The target is TraC, a conjugative transfer protein of the IncI1 plasmid of Escherichia coli. The binding site is a face of strands bordered by helices and loops, with aromatic residues among polar and charged ones.

Target sequence, possibly a single domain of the protein: MFRFRAALGKLQKAGWRTYVCPWPERVFNESIERACSGKRHLLQLSRTEECFLPTGDMRAPVTLQLITPLHRKTMQLLETAELIFSDEGFQVVRGYEHQFGIERRETLFHTLFIGLPSLPEDVWGATQEQTTITLH

Starting design, an 81-residue helical minibinder: FGQFYLHMLRYIERAVAKNPKKIDLEELRSDLAFILRGMRHEAARSIRFLGGDPAELARIIARVERRMRRAIRIVEEAHAQ

The predicted pose of the binder on its target:
Amino acid sequence: MFRFRAALGKLQKAGWRTYVCPWPERVFNESIERACSGKRHLLQLSRTEECFLPTGDMRAPVTLQLITPLHRKTMQLLETAELIFSDEGFQVVRGYEHQFGIERRETLFHTLFIGLPSLPEDVWGATQEQTTITLH
Amino acid sequence: FGQFYLHMLRYIERAVAKNPKKIDLEELRSDLAFILRGMRHEAARSIRFLGGDPAELARIIARVERRMRRAIRIVEEAHAQ
């Protein structure tokens, strides 16, 4: 848990606006609206107590939703975020990418699953199967 | 459960209600598919790791699917005029 919180702190210093579940609806709305002005948001979708035992040991991967503007630096921003987590010793699994285009908002969503490599294979396998089965 | 995706669905529903003729049907279907995939993933996670009730979660997802079909119907009817 300490290393995960340290990684979030580094992301904040790198210009990411980070929010931990639960967060109010206005956070979602701002993440979409601010993307047009180049703001980057990281929303933790899973509650902390769902991912960590009271001891601080990780029990399941943390689900993150990254929300960025759609522009030429988007992949660099995502790679930098992933490196911050991996530098803290986490395994990073990419979920789905989606371009949210309703009302011409043109915002990019990336789902990440962040967890320790030491998590049981059946925990990681369940997470990866649910996110990667739909390939063609 | 599913907080991000429920907020996303509400955002879409408001956009559809405001001006359904301006909504691209293919973009709408794509956004809704992303929501449904995400909610199913979070339901499976809840059942596996958090003691979630499969019947309750299935009922929540079924209600979401009905809201999605309603949004699609509204846009389709607006385009048919």

The binder's first helix lies against target W23, F28, F100 and F109, while its second runs past target H98, Y96 and F113 toward V123. All structures and outcomes here are computed, so they describe predicted binding and not measured affinity. Mutations are always in the binder, and each variant is compared with the baseline, the best design up to that point.

What does R14→Y/A44→V do to the starting design? It ranks far lower, and no reliable complex is predicted. Binder R14 forms a salt bridge with target E25 that tyrosine cannot make, and A44 rests against target Q130, where a branched side chain might crowd. Either mutation could be responsible.

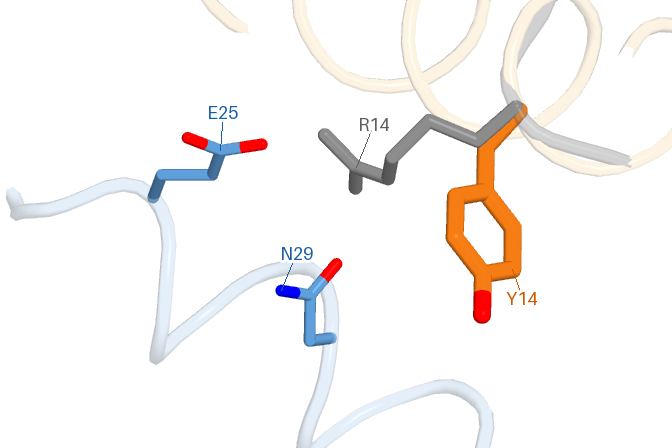
R14→Y, overlaid on the earlier design's pose near target E25 and N29, with the old side chain gray, the new one orange and target residues blue. Dashes in these pictures mark polar contacts in a single prediction; the text counts only contacts that most of the models share.

How does F49→Y fare in the second helix? It is predicted to be harmless. The ring still lies against target V123, and the new hydroxyl hydrogen-bonds to that residue's backbone. The bond may only repay the cost of taking the hydroxyl out of water, and F49 stays.

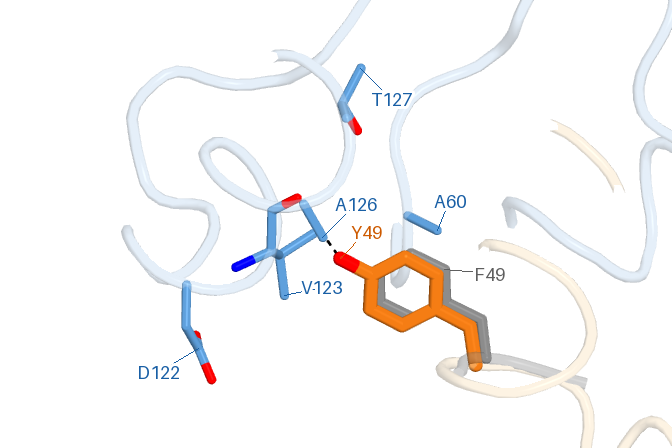
F49→Y with target A60, D122, V123, A126 and T127.

What follows from Y5→V/Y11→K? Predicted affinity falls sharply, with no dependable placement of the binder. Y5 only grazes the target, whereas Y11 nestles against target F28, I32, F100 and I102 and hydrogen-bonds to R105. Putting a charged lysine in that hydrophobic patch is the likelier cause, though the mutations are not separated.

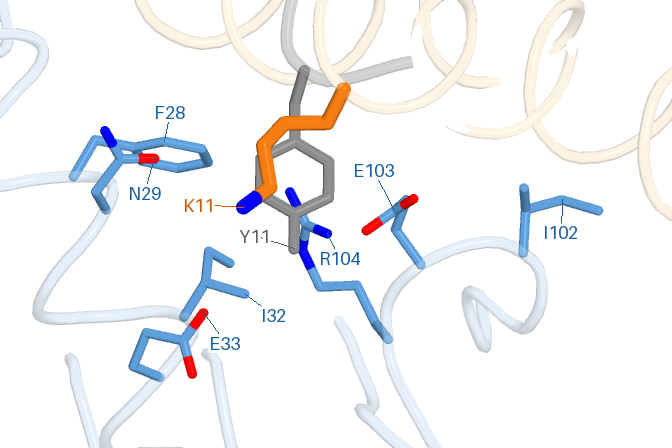
Y11→K with target F28, N29, I32 and I102 among the residues drawn.

Does the loop mutation K22→R matter? The ranking hardly moves. Neither side chain keeps a lasting contact with the target, and both are positively charged. The starting design remains the baseline.

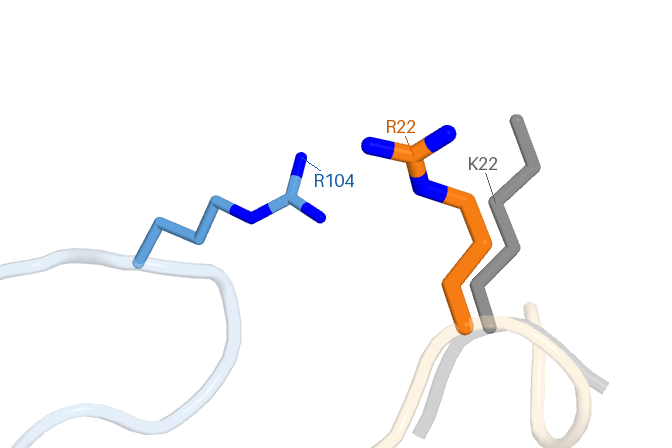
K22→R with target R104.

What about D31→N in the second helix? This variant ranks about level with the baseline. Asparagine has nearly the shape of aspartate and keeps both the hydrogen bond to target H98 and the contact with F100. The charge seems dispensable in this pose, but the mutation is not kept.

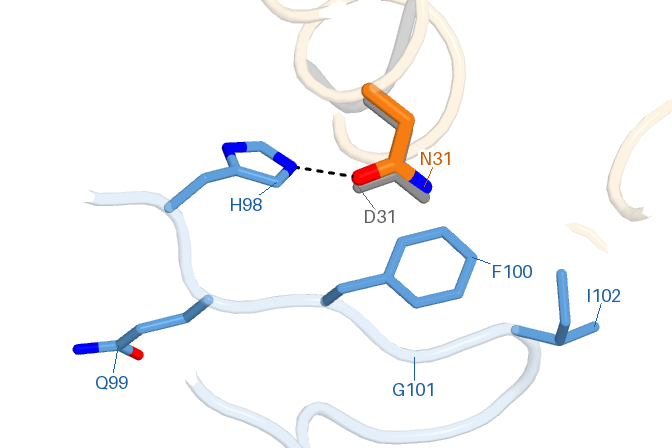
D31→N with target H98 through I102.

How does Q3→F compare? Predicted affinity is essentially unchanged. Glutamine touches target W23 and hydrogen-bonds to its backbone, while phenylalanine gives up the bond and spreads over C21, P22 and W23. The trade appears even, and Q3 stays.

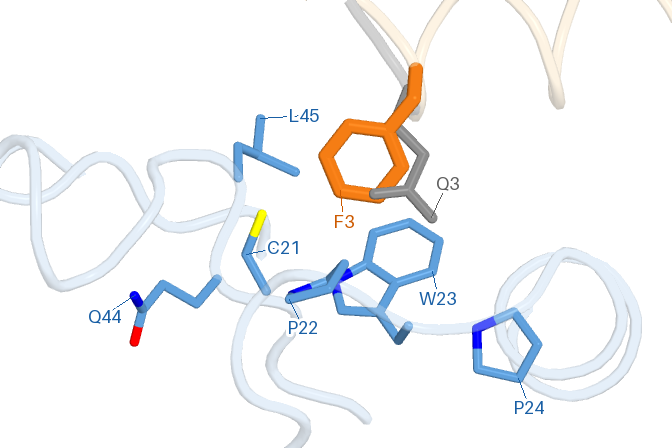
Q3→F with target C21 through P24, Q44 and L45.

What happens with H7→F, a turn further along? It is a better predicted binder and becomes the baseline. Histidine sits against target W23, E25 and F28, and phenylalanine keeps these neighbors while adding P24. A nonpolar ring probably suits the surrounding aromatics and proline better than a polar imidazole does.

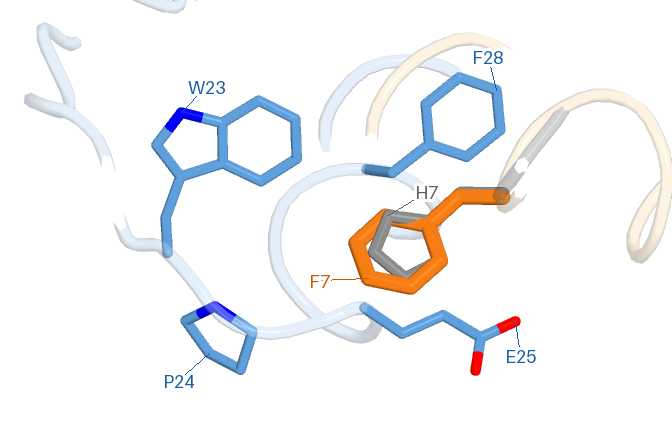
H7→F with target W23, P24, E25 and F28.

What is the effect of R45→L on this new baseline? Predicted affinity rises, and the mutation is carried forward. Arginine hydrogen-bonds to the backbone of target P61, whereas leucine only brushes P61, T63, F113 and V123. Such light contacts do not explain the gain well, but removing a long, charged side chain from largely nonpolar surroundings may help.

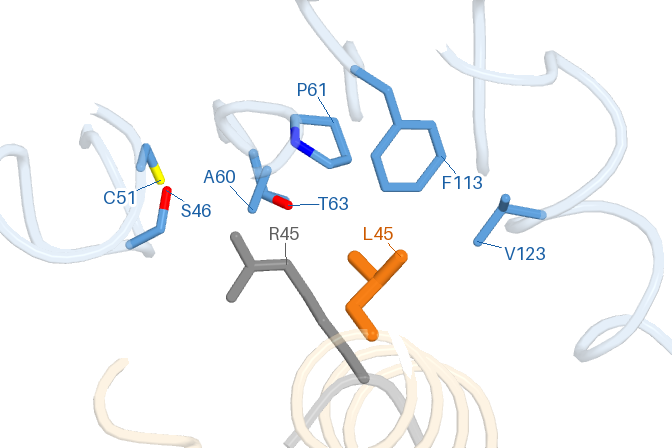
R45→L with target P61, T63, F113 and V123 among the residues drawn.

Where does A15→L land? It ranks lower. Alanine touches target E103, and leucine reaches I102 as well, but elsewhere binder Q3 loses its packing against target W23 and binder Y11 leaves target N29. The extra bulk may nudge the first helix out of place, and A15 stays.

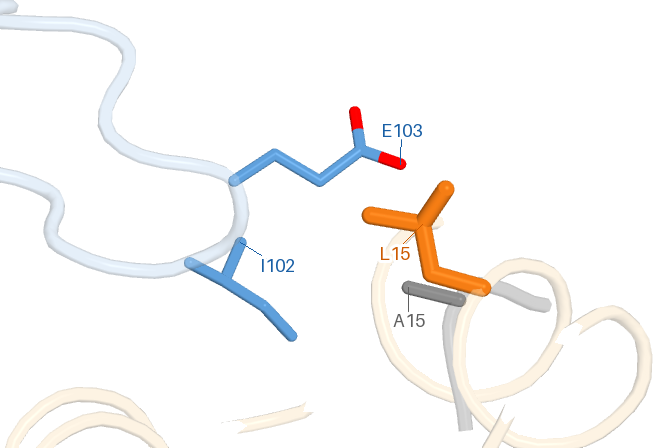
A15→L with target I102 and E103.

How does F4→Y/K18→N turn out? The pair is predicted to be harmful. Binder F4 sits among target W23, F28, L43, L45, Q65, I67 and F109, and tyrosine loses I67 and F109. Position 18 merely goes from skimming target E103 to no stable contact. A hydroxyl in a mostly hydrophobic pocket is the more plausible culprit, although it is not tested alone.

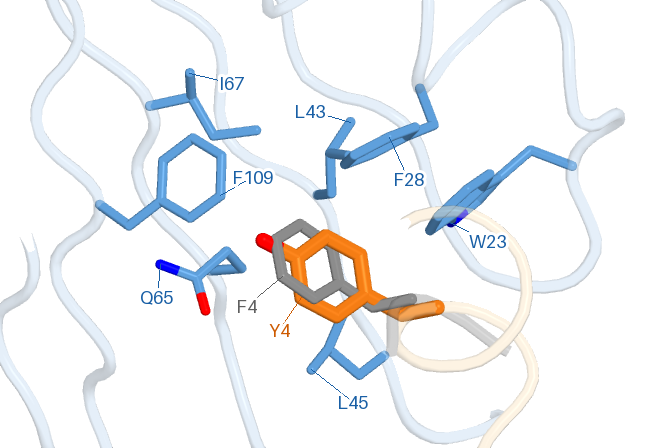
F4→Y with target W23, F28, L43, L45, Q65, I67 and F109.

What does R37→W bring? It gives a much poorer predicted binder. Tryptophan keeps arginine's contact with target Y96 and adds T111 and Q130, yet binder Q3 comes away from target W23 and binder F4 from target Q65. The rigid indole may shift the whole binder, disturbing the first helix.

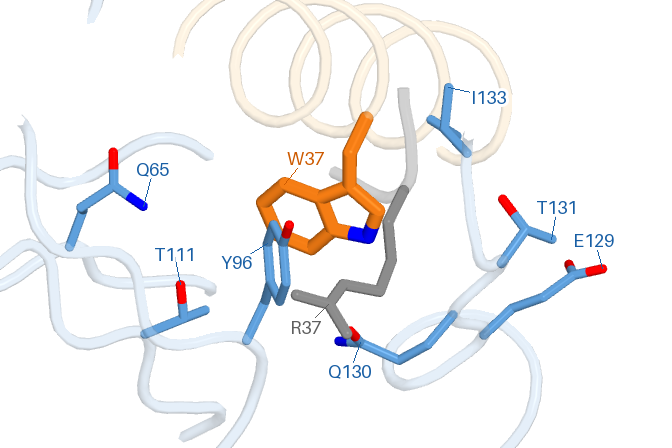
R37→W with target Y96, T111 and Q130 among the residues drawn.

And M8→F/R37→Q? This variant ranks higher, and both mutations enter the baseline. F8 meets the same target residues as methionine, F28, F100 and F109, and a ring may fit this aromatic cluster more snugly. The smaller, neutral Q37 keeps target Y96 and adds T131, while binder Y11 gains a hydrogen bond to target R104. The improvement cannot be assigned to either mutation alone.

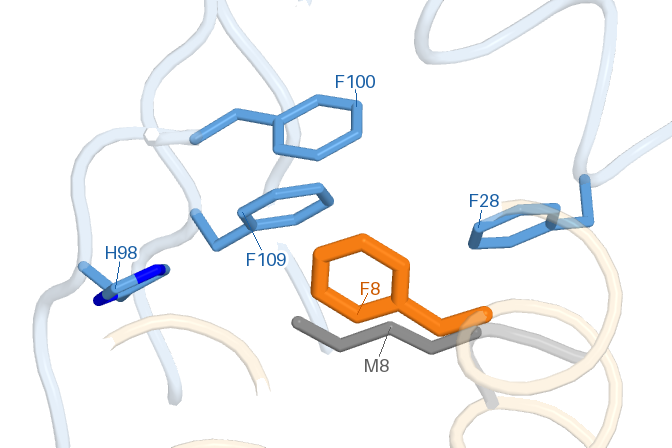
M8→F with target F28, H98, F100 and F109.

What comes of F4→L/F7→W? The variant ranks far below the baseline. Binder L4 no longer reaches target W23, I67 or F109, and W7 keeps only F28, losing W23, P24 and E25. Leucine may be too small for its pocket and tryptophan too large for its own, but their shares of the loss are unknown.

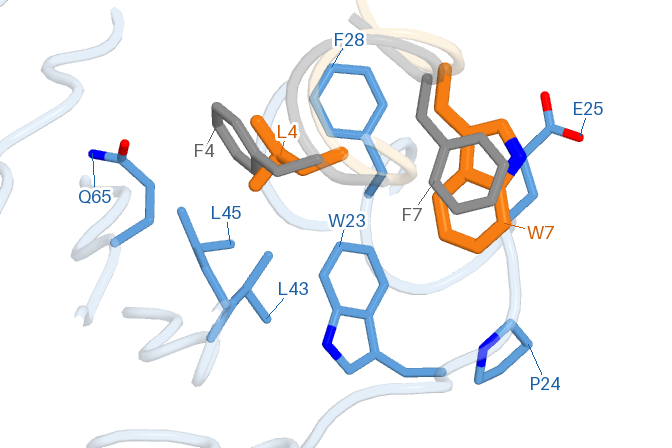
F4→L/F7→W with target W23, P24, E25, F28, L43, L45 and Q65.

How does R29→Y perform? Predicted affinity drops steeply. Arginine only glances off target L135 and H136, and tyrosine off L135 alone. Farther away, binder F49 loses target A60 and P61, which hints at a shifted pose, but the local contacts do not account for so large a fall.

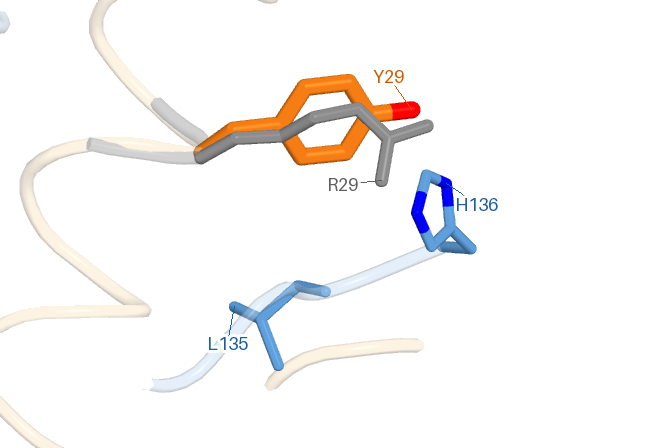
R29→Y with target L135 and H136.

What does F8→L change? It is predicted to be very harmful. Leucine still touches target F28, F100 and F109, although nearby binder I12 loses target I102 and binder E27 loses target G101. With the same partners in reach, the difference probably lies in fit: a short, branched side chain may fill the cluster less well than a flat ring.

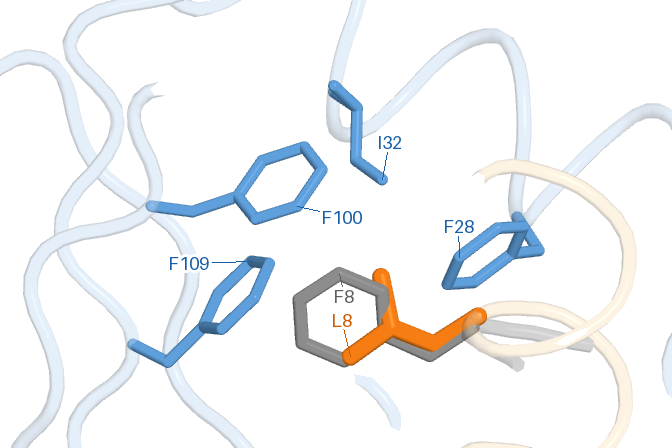
F8→L with target F28, I32, F100 and F109.

How does K22→R/L50→F rank? It comes out far lower, and the model cannot place it on the target with confidence. Binder K22 has no lasting contact, while binder L50 rests on target E50. Since K22→R alone is harmless on the starting design, suspicion falls on the larger ring at position 50.

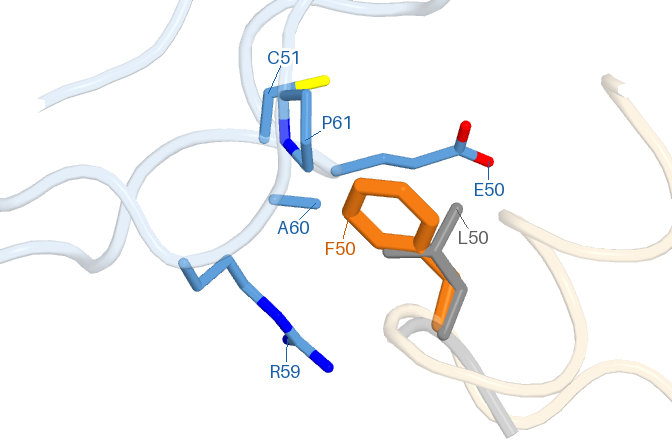
L50→F, overlaid on the earlier design's pose, with target E50, C51, R59, A60 and P61.

What is the result of E42→M? It is a far poorer predicted binder. Glutamate scarcely reaches target L45, whereas methionine settles against L45 and T63. Elsewhere, binder Y11 loses its hydrogen bond to target R104, and binder E27 its salt bridge to target R105. The new packing may come at the expense of these distant contacts, though the link is unclear.

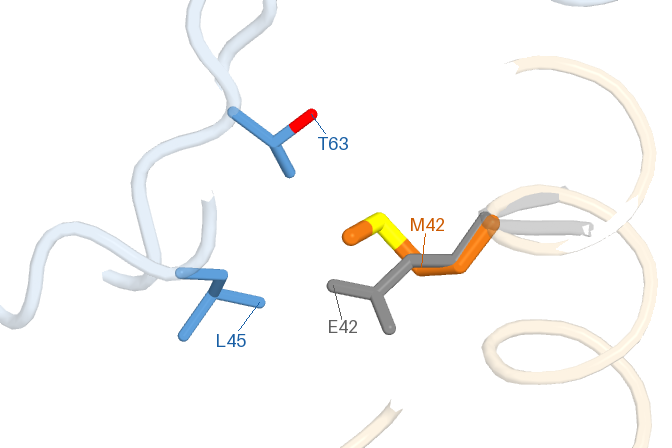
E42→M with target L45 and T63.

What does D31→N do on the present baseline? This time predicted affinity falls. Binder D31 now also hydrogen-bonds to the backbone of target G101 and I102, and asparagine keeps only the H98 bond and the F100 contact. A carboxylate is well suited to accepting bonds from backbone amides. The starting design lacks these bonds, which may be why the same mutation costs nothing there.

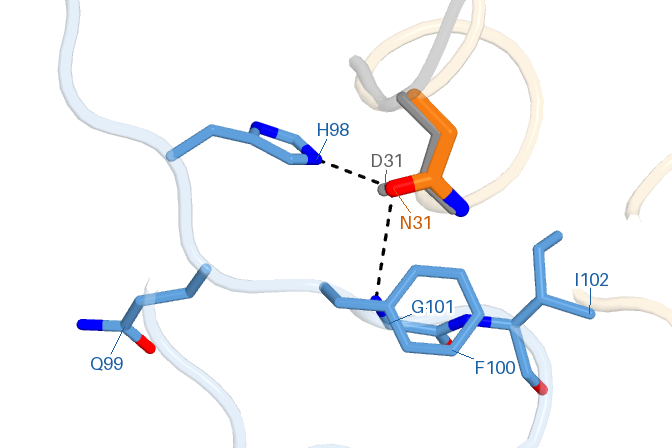
D31→N on the later baseline, with target H98 through I102.

The best design carries H7→F/M8→F/R37→Q/R45→L. It ranks far higher than the start, and its interface is predicted with confidence.

Its sequence is: FGQFYLFFLRYIERAVAKNPKKIDLEELRSDLAFILQGMRHEAALSIRFLGGDPAELARIIARVERRMRRAIRIVEEAHAQ

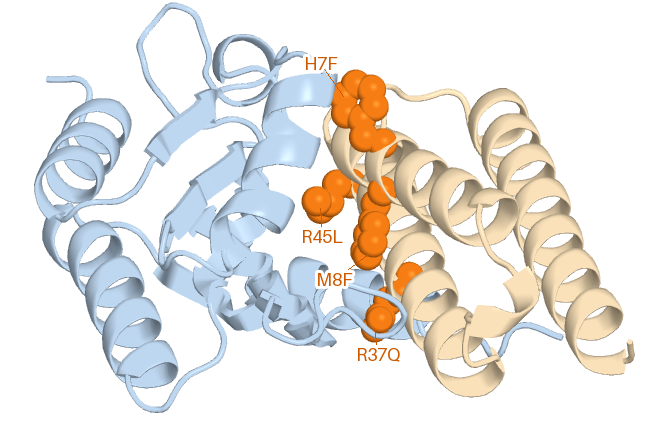
The final complex, with the target pale blue, the binder pale orange and the side chains that differ from the start as orange spheres.

The predictions favor an aromatic face on the binder's first helix: F4 in the pocket lined by target L43, I67 and F109, F7 against target W23 and P24, F8 among target F28, F100 and F109, and Y11 by target F28 and I32. The evidence is most direct at positions 7 and 8, since 4 and 11 change only alongside other mutations. Around this core, the best design keeps salt bridges from binder R10 and R14 to target E25 and from binder E27 to target R105.

On the second helix, the predictions favor aspartate at 31 to hold the target's G101–I102 backbone and leucine over arginine at 45, and they accommodate glutamine at 37 beside target Y96. Binder positions 3, 22 and 49 tolerate the substitutions tried. They disfavor leucine at 8 or 15, tyrosine at 29, tryptophan at 37, methionine at 42 and probably phenylalanine at 50. Extra hydrophobic contact outside the aromatic core often comes with losses elsewhere, so a side chain that touches more of this target is not necessarily predicted to bind it better.